Side-chain recognition between a nanobody and a transposase domain

The target is a transposase IS111A/IS1328/IS1533 N-terminal domain-containing protein from a termite gut metagenome.

Target sequence: MKKIIMGMDVSKQSVDVCVIFGDDILLEKQISNTISCIESFLQSFLKKHSFSVSDVLVCAEYTGKYTYPLCPSCRKVGVDLWLEPLRY

Starting nanobody, numbered sequentially along the chain: EVQLVESGGGLVEAGGSLRLSCVASGLTFSRYDMAWFRQVPGQEREFVSHIYRGPNLTYYADSVKGRFTISRDNAKNAMYLQMNELKPDDTAVYYCAARDIYSDDFDDPSLYSFWGQGTQVTVSS

Here is the predicted structure of the unmutated complex.
Amino acid sequence: MKKIIMGMDVSKQSVDVCVIFGDDILLEKQISNTISCIESFLQSFLKKHSFSVSDVLVCAEYTGKYTYPLCPSCRKVGVDLWLEPLRY
Amino acid sequence: EVQLVESGGGLVEAGGSLRLSCVASGLTFSRYDMAWFRQVPGQEREFVSHIYRGPNLTYYADSVKGRFTISRDNAKNAMYLQMNELKPDDTAVYYCAARDIYSDDFDDPSLYSFWGQGTQVTVSS
Repeated sequence: MKKIIMGMDVSKQSVDVCVIFGDDILLEKQISNTISCIESFLQSFLKKHSFSVSDVLVCAEYTGKYTYPLCPSCRKVGVDLWLEPLRY
Repeated sequence: EVQLVESGGGLVEAGGSLRLSCVASGLTFSRYDMAWFRQVPGQEREFVSHIYRGPNLTYYADSVKGRFTISRDNAKNAMYLQMNELKPDDTAVYYCAARDIYSDDFDDPSLYSFWGQGTQVTVSS
């Protein structure tokens, strides 16, 4: 199963990232909400910790246009993305 | 009062081994990431090794990878560095360091809040 869960709280200009390995928080970081910054974060993380793309699941709530950079970034890197639908 | 106390340094011939210990007090040890840094006089501190507080994730500088092994024993509030195949270039003061932040930058000394006084390791050729 997935070793790494990355929760991403997406805002207009930034993404707050919390990375969980097993049951432990590994890191917390804020990055810019752009394709290049999200891609660079994912690639750097995989390289630094020697995880493969198959180890990672990125999770975020779907918030319309602000989630727009997330899908192409995850697709380019090859990590799985789960977008949770908004609830009423 | 937080204290980190290193021990186990000394003089050793090239190719030999040493085991460093770092014992912590005044903190909840299991809540801290731990690291070893080293410093030669007149130079900046150099990252040696890091061990995360949670899973068995350990990291090493390229210059020591395969020769050094970091470990921790939360029950003893202690961290260790097993140093094998020592080289004269490993001669330095070795410091243990602790942080309670969650960061991917394990090799940045500015992110560590607590430091020991250091233990001298001297490797003769």

All structures and effects on binding are computed estimates, and none has been tested by experiment.

The first step makes Asp100Asn, Ile101Leu and Tyr102Arg in the binder's CDR3. Only Tyr102 has steady contacts, lying against the target's Ile25, Leu27 and Glu28 and sharing a main-chain hydrogen bond with Glu28. With these substitutions, the binder is predicted to grip worse, so the starting design remains the incumbent, the best so far. Arg102 keeps those contacts and adds a hydrogen bond to the Ile25 backbone, while the binder's Pro55 leaves target Asp24. Arginine may cover the strand less well than a ring, but its effect is not isolated.

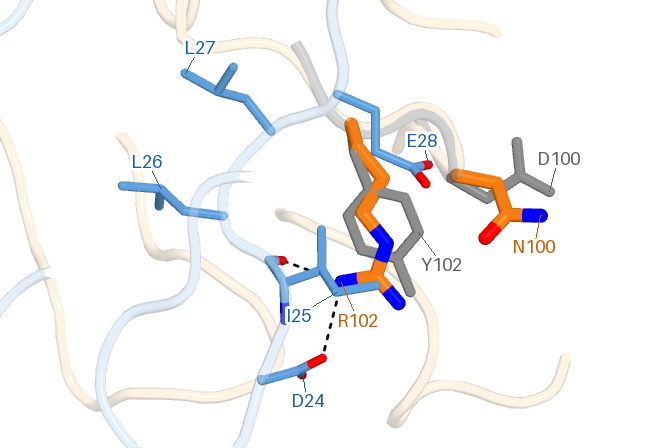
Tyr102Arg and Asp100Asn near target Ile25, Leu27 and Glu28, with old side chains gray, new ones orange and target residues blue. Only one of the repeated predictions is pictured each time, with dashes for its possible hydrogen bonds; a bond that most other predictions lack is treated as absent in the text.

Next come Pro55Asp, Ser103Met and Asp104Gln. Pro55, in CDR2, rests on the target's Phe21 and Asp24, Ser103 grazes its Leu26 and Leu27, and Asp104 touches its Leu27 and hydrogen bonds to His49 and the Lys48 backbone. The combination is predicted to weaken the interaction greatly. No reliable pose emerges, though an aspartate beside target Asp24 could be repelled.

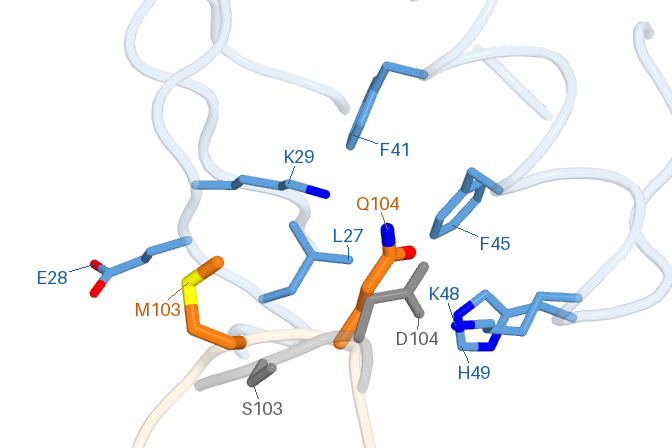
Asp104Gln and Ser103Met, laid onto the earlier pose, near target Leu27, Lys48 and His49.

Tyr102Gln alone replaces the ring lying across the target's Ile25, Leu27 and Glu28. The computed verdict is strongly unfavorable, and the binder has no dependable placement. Glutamine could still make the main-chain bond, so the loss of broad, nonpolar surface is the likelier cause.

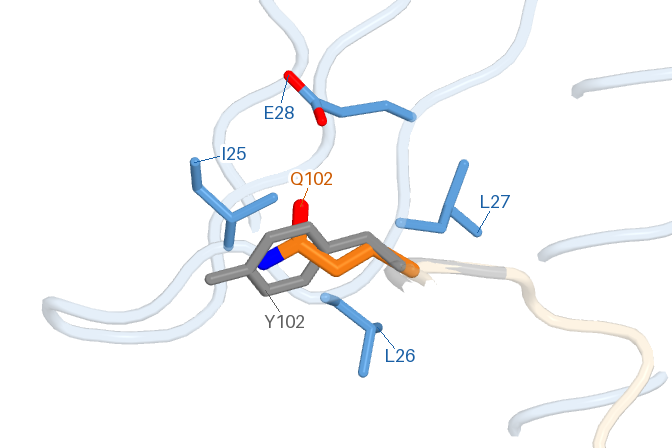
Tyr102Gln beside target Ile25, Leu27 and Glu28.

Tyr59Leu replaces a CDR2 residue that both touches and hydrogen bonds to His49 on the target's helix. If it is made, the binder is expected to bind better, and this variant becomes the incumbent. Leu59 keeps the contact without the bond. The binder's Tyr52 now hydrogen bonds to His49, its Asp104 trades a bond to His49 for a salt bridge with Lys48, and its Leu57 leaves target Phe21. The smaller side chain may let its neighbors find better polar partners.

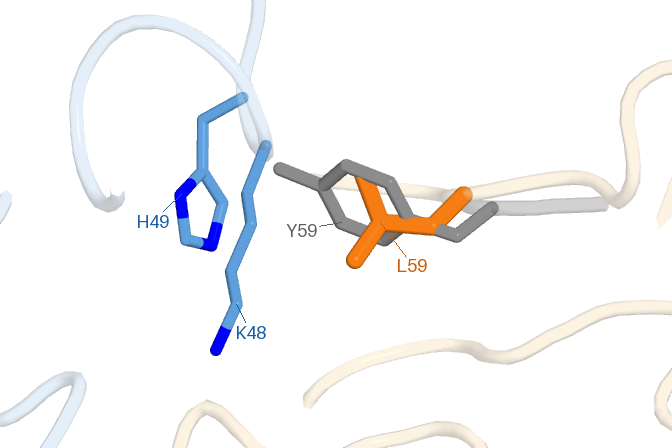
Tyr59Leu beside target Lys48 and His49.

Phe106Ile removes a CDR3 ring that rests against the target's Lys48. For binding, it is predicted to be harmful. Ile106 finds no lasting contact, although the binder's Asp104 gains a salt bridge with target Lys29. A short, branched side chain probably cannot reach the lysine's hydrocarbon stem as a ring does.

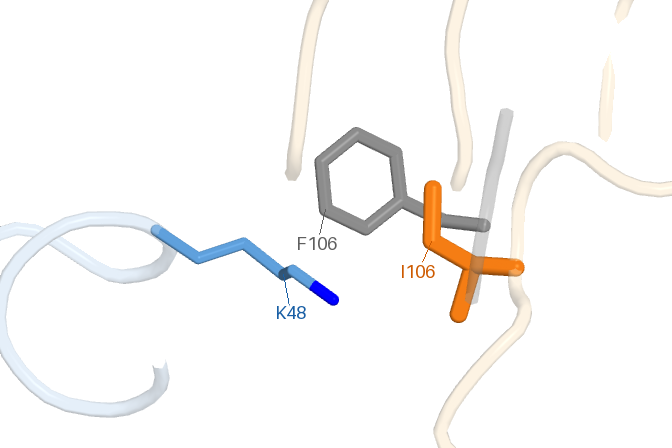
Phe106Ile near target Lys48.

Tyr52Arg, Gly54Arg and Asp104Glu arrive together. Tyr52 contacts the target's Leu26 and His49, Gly54 just brushes its Asp24, and Asp104 engages its Leu27, Lys48 and His49. With these changes, the modelled grip is far worse. The complex has no trustworthy pose, and with every side chain lengthened or reshaped, the loss cannot be assigned to one.

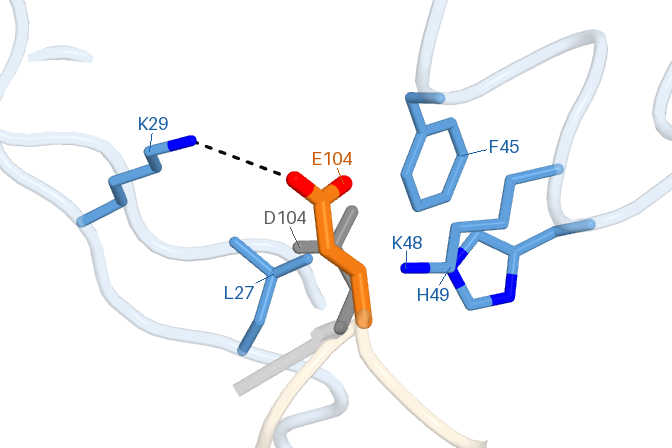
Asp104Glu near target Leu27, Lys48 and His49.

The following step combines Ser103Val, Asp104Ser and Asp105Glu. Ser103 lightly touches the target's strand, and both aspartates form salt bridges with its Lys48. The set is predicted to weaken the interaction sharply, again without a credible pose. Removing one carboxylate and extending the other may spoil the pairing with the lysine, though valine could also contribute.

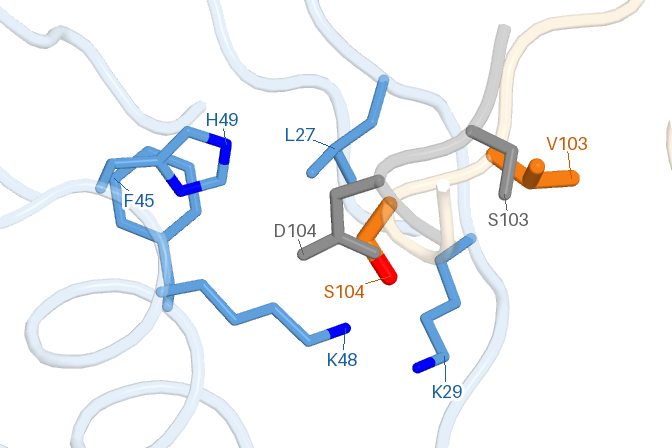
Asp104Ser and Ser103Val, laid onto the earlier pose, near target Leu27, Lys48 and His49.

Tyr102Trp enlarges the ring that covers the target's Ile25, Leu27 and Glu28. The predicted verdict is unfavorable. Trp102 retains every contact and adds target Leu26, so the contacts do not explain the decline. It costs less than glutamine did, suggesting that aromatic surface preserves part of the fit.

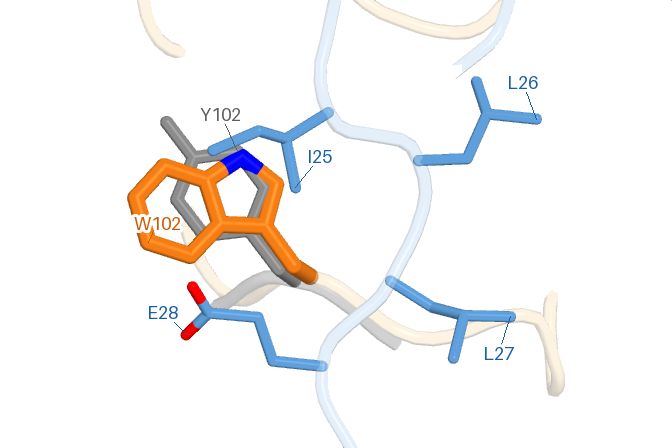
Tyr102Trp against target Ile25, Leu26, Leu27 and Glu28.

Leu59Glu puts an acid in place of the leucine touching the target's His49. If it is made, the binder is expected to bind far worse. Glu59 does hydrogen bond to His49, but that may not repay the cost of stripping water from a charge. Both residues that make this bond, tyrosine and glutamate, fare worse than leucine.

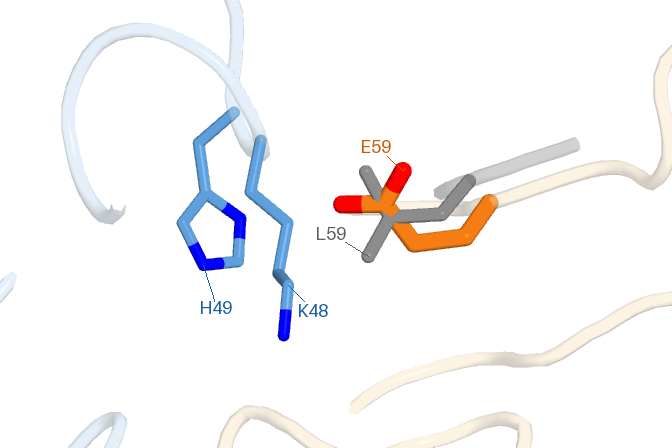
Leu59Glu beside target Lys48 and His49.

Tyr52Phe removes only the hydroxyl from a residue that lies against the target's Leu26 and His49 and hydrogen bonds to the latter. For binding, it is computed to be very harmful. Phe52 keeps both packing contacts but loses the bond, while the binder's Leu57 regains target Phe21 and its Asp104 bonds to His49 again. The hydroxyl appears to be an anchor that these gains cannot replace.

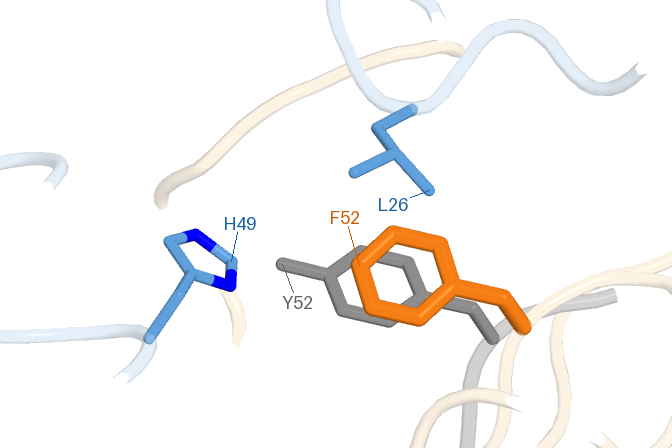
Tyr52Phe beside target Leu26 and His49.

Tyr102Ile sets a branched aliphatic group where the ring meets the target's Ile25, Leu27 and Glu28. With it, the binder is predicted to grip far worse, and its position becomes uncertain. Hydrophobicity alone seems insufficient here, with reach and flatness probably mattering too.

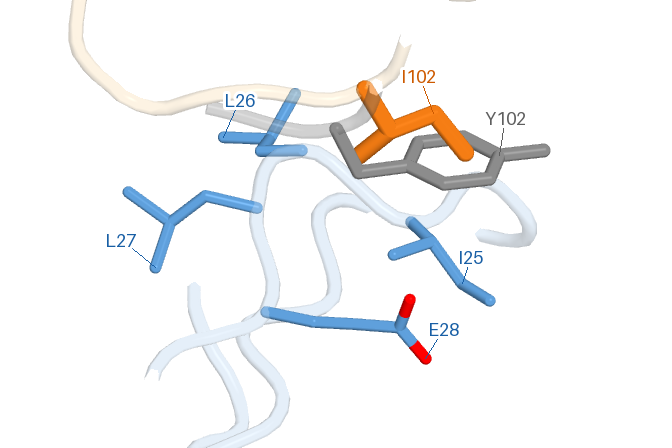
Tyr102Ile beside target Ile25, Leu27 and Glu28.

Ser103Gly removes a side chain from a residue in only glancing contact with the target's Leu26 and Leu27. It is expected to weaken the interaction. Gly103 skims Leu27 and Glu28, and the binder's Pro55 and Asp104 gain target Leu26 and Lys29, respectively. However, target Lys48 loses its backbone bond to Asp104 and its salt bridge to Asp105. Glycine's flexibility may loosen the loop that presents these acids.

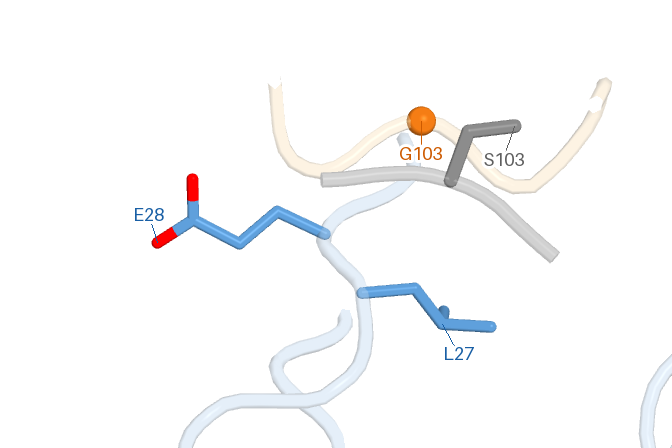
Ser103Gly near target Leu27 and Glu28.

Gly54Lys, Pro55His and Phe106Trp change both loops at once. Gly54 scarcely reaches the target's Asp24, Pro55 rests on its Phe21 and Asp24, and Phe106 lies against its Lys48. The computed verdict is favorable, and all three join Leu59 in the new incumbent. Lys54 lies against target Asp23 and Asp24, the binder's Arg53, Lys54 and His55 all hydrogen bond to Asp24 through backbone atoms, and Trp106 spans Lys48 and His49. The binder's Tyr52 and Leu59 leave His49, with Tyr52 now touching Asp24 and bonding to the Leu26 backbone. Replacing proline frees a backbone NH, lysine suits an acidic patch and tryptophan covers more helix, but their separate shares are unknown.

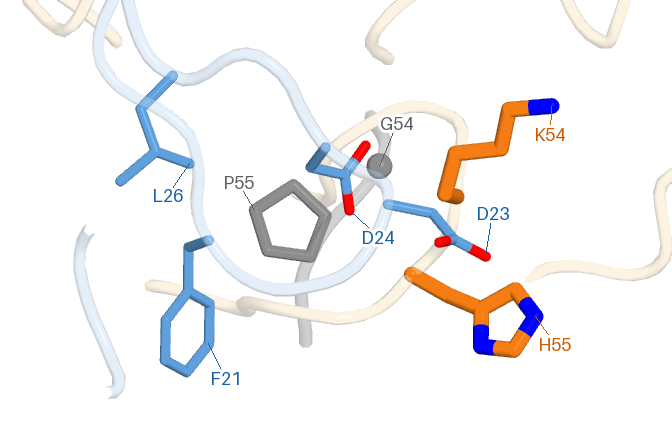
Pro55His and Gly54Lys near target Phe21, Asp23, Asp24 and Leu26.

Tyr102Leu replaces the ring that still spans the target's Ile25, Leu27 and Glu28. If it is made, the binder is expected to bind far worse. Leu102 keeps the main-chain bond but no longer lies against Glu28, and the pose shifts. The binder's Tyr52 returns from the Leu26 backbone to His49, and its Arg53 releases Asp24, although Lys54 gains a salt bridge there. The ring may help hold both loops in register.

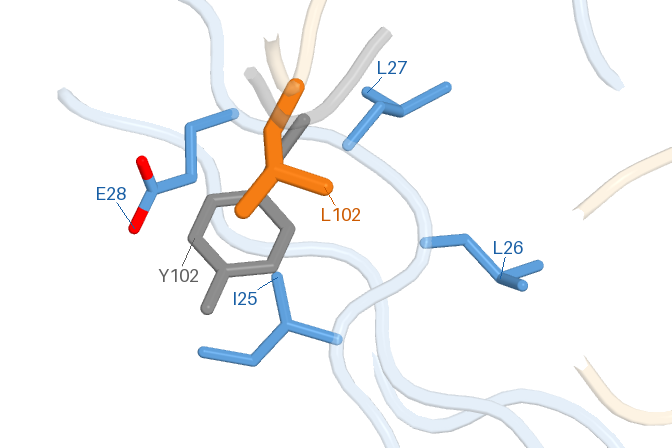
Tyr102Leu beside target Ile25, Leu27 and Glu28.

Tyr52Phe, Asn56Asp and Ser103Thr form the next step. In the incumbent, Tyr52 and the Ser103 main chain hydrogen bond to the target's Leu26 backbone, while Asn56 touches its Phe21 and Gly22 and bonds to Asp24. For binding, the trio is predicted to be very harmful, and no convincing pose is found. Losing the hydroxyl was costly before, and Asp56 would face a like charge, so either could contribute.

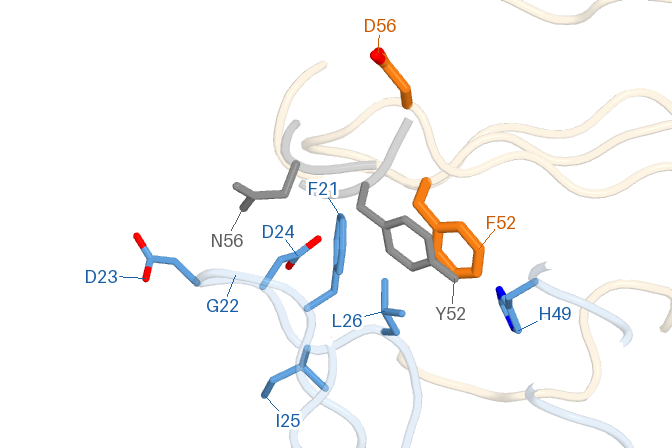
Tyr52Phe and Asn56Asp near target Phe21, Gly22, Asp24 and Leu26.

Tyr52Glu, Lys54Tyr and Tyr102Arg replace residues that meet the target at Asp24 and Leu26, at Asp23 and Asp24, and at Ile25, Leu27 and Glu28, respectively. With them, the modelled grip is far worse. The binder cannot be placed reliably, plausibly because both tyrosines are lost and CDR2 turns more negative beside an acidic patch.

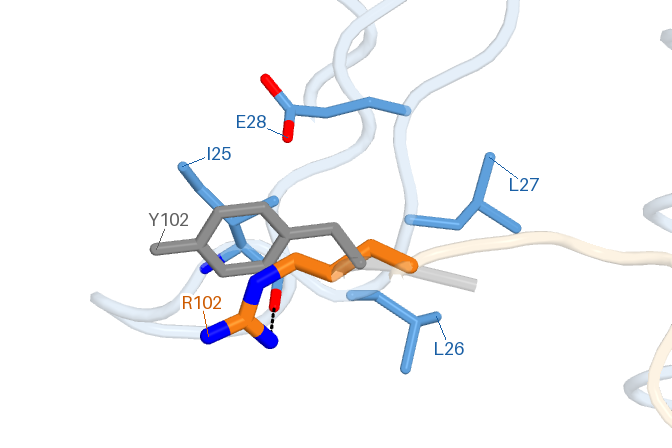
Tyr102Arg beside target Ile25, Leu27 and Glu28.

Asp105Ser removes a carboxylate that forms a salt bridge with the target's Lys48. It is predicted to weaken the interaction greatly. Ser105 makes no steady contact, and the pose shifts, with CDR2 rearranging much as it did for Tyr102Leu. The salt bridge probably helps orient the whole binder.

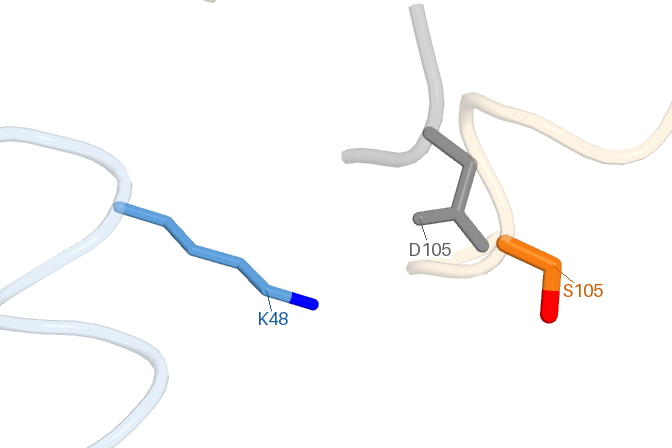
Asp105Ser near target Lys48.

The best design overall carries Gly54Lys, Pro55His, Tyr59Leu and Phe106Trp. It is predicted to bind far better than the starting nanobody, with moderate confidence in the modelled interface.

Final sequence: EVQLVESGGGLVEAGGSLRLSCVASGLTFSRYDMAWFRQVPGQEREFVSHIYRKHNLTLYADSVKGRFTISRDNAKNAMYLQMNELKPDDTAVYYCAARDIYSDDWDDPSLYSFWGQGTQVTVSS

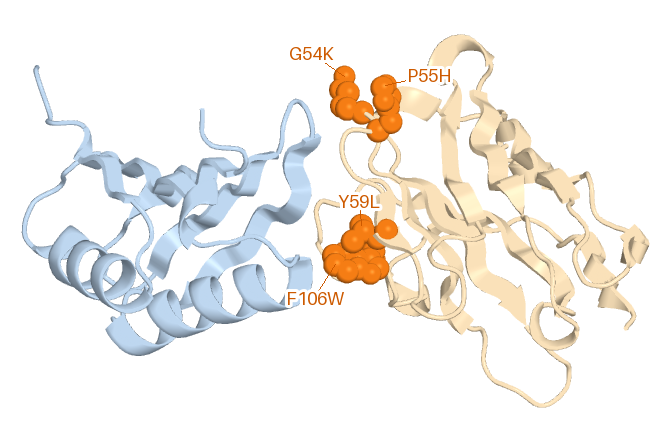
The final complex, with the target pale blue, the binder pale orange and side chains that differ from the start as orange spheres.

The predictions favor a binder that follows the target's strand from Asp24 to Glu28 while holding Lys48 and His49 on its helix. In CDR3, they favor tyrosine at 102 to cover the strand, serine at 103 and aspartate at 104 with main chains bonded to target Leu26, aspartate at 105 to pair with Lys48, and an aromatic ring at 106. In CDR2, they favor tyrosine with its hydroxyl at 52, residues 53 to 56 gathering hydrogen bonds around target Asp24, and leucine at 59. Lys54, His55 and Trp106 are supported only as a group.

The predictions argue against replacing either tyrosine, loosening position 103 with glycine, neutralizing 105, or placing isoleucine at 106 or glutamate at 59. Acids facing target Asp23 and Asp24 also look unwise, although that evidence comes only from combined substitutions. An added contact or hydrogen bond is no assurance of better predicted binding, since several weaker variants gain one.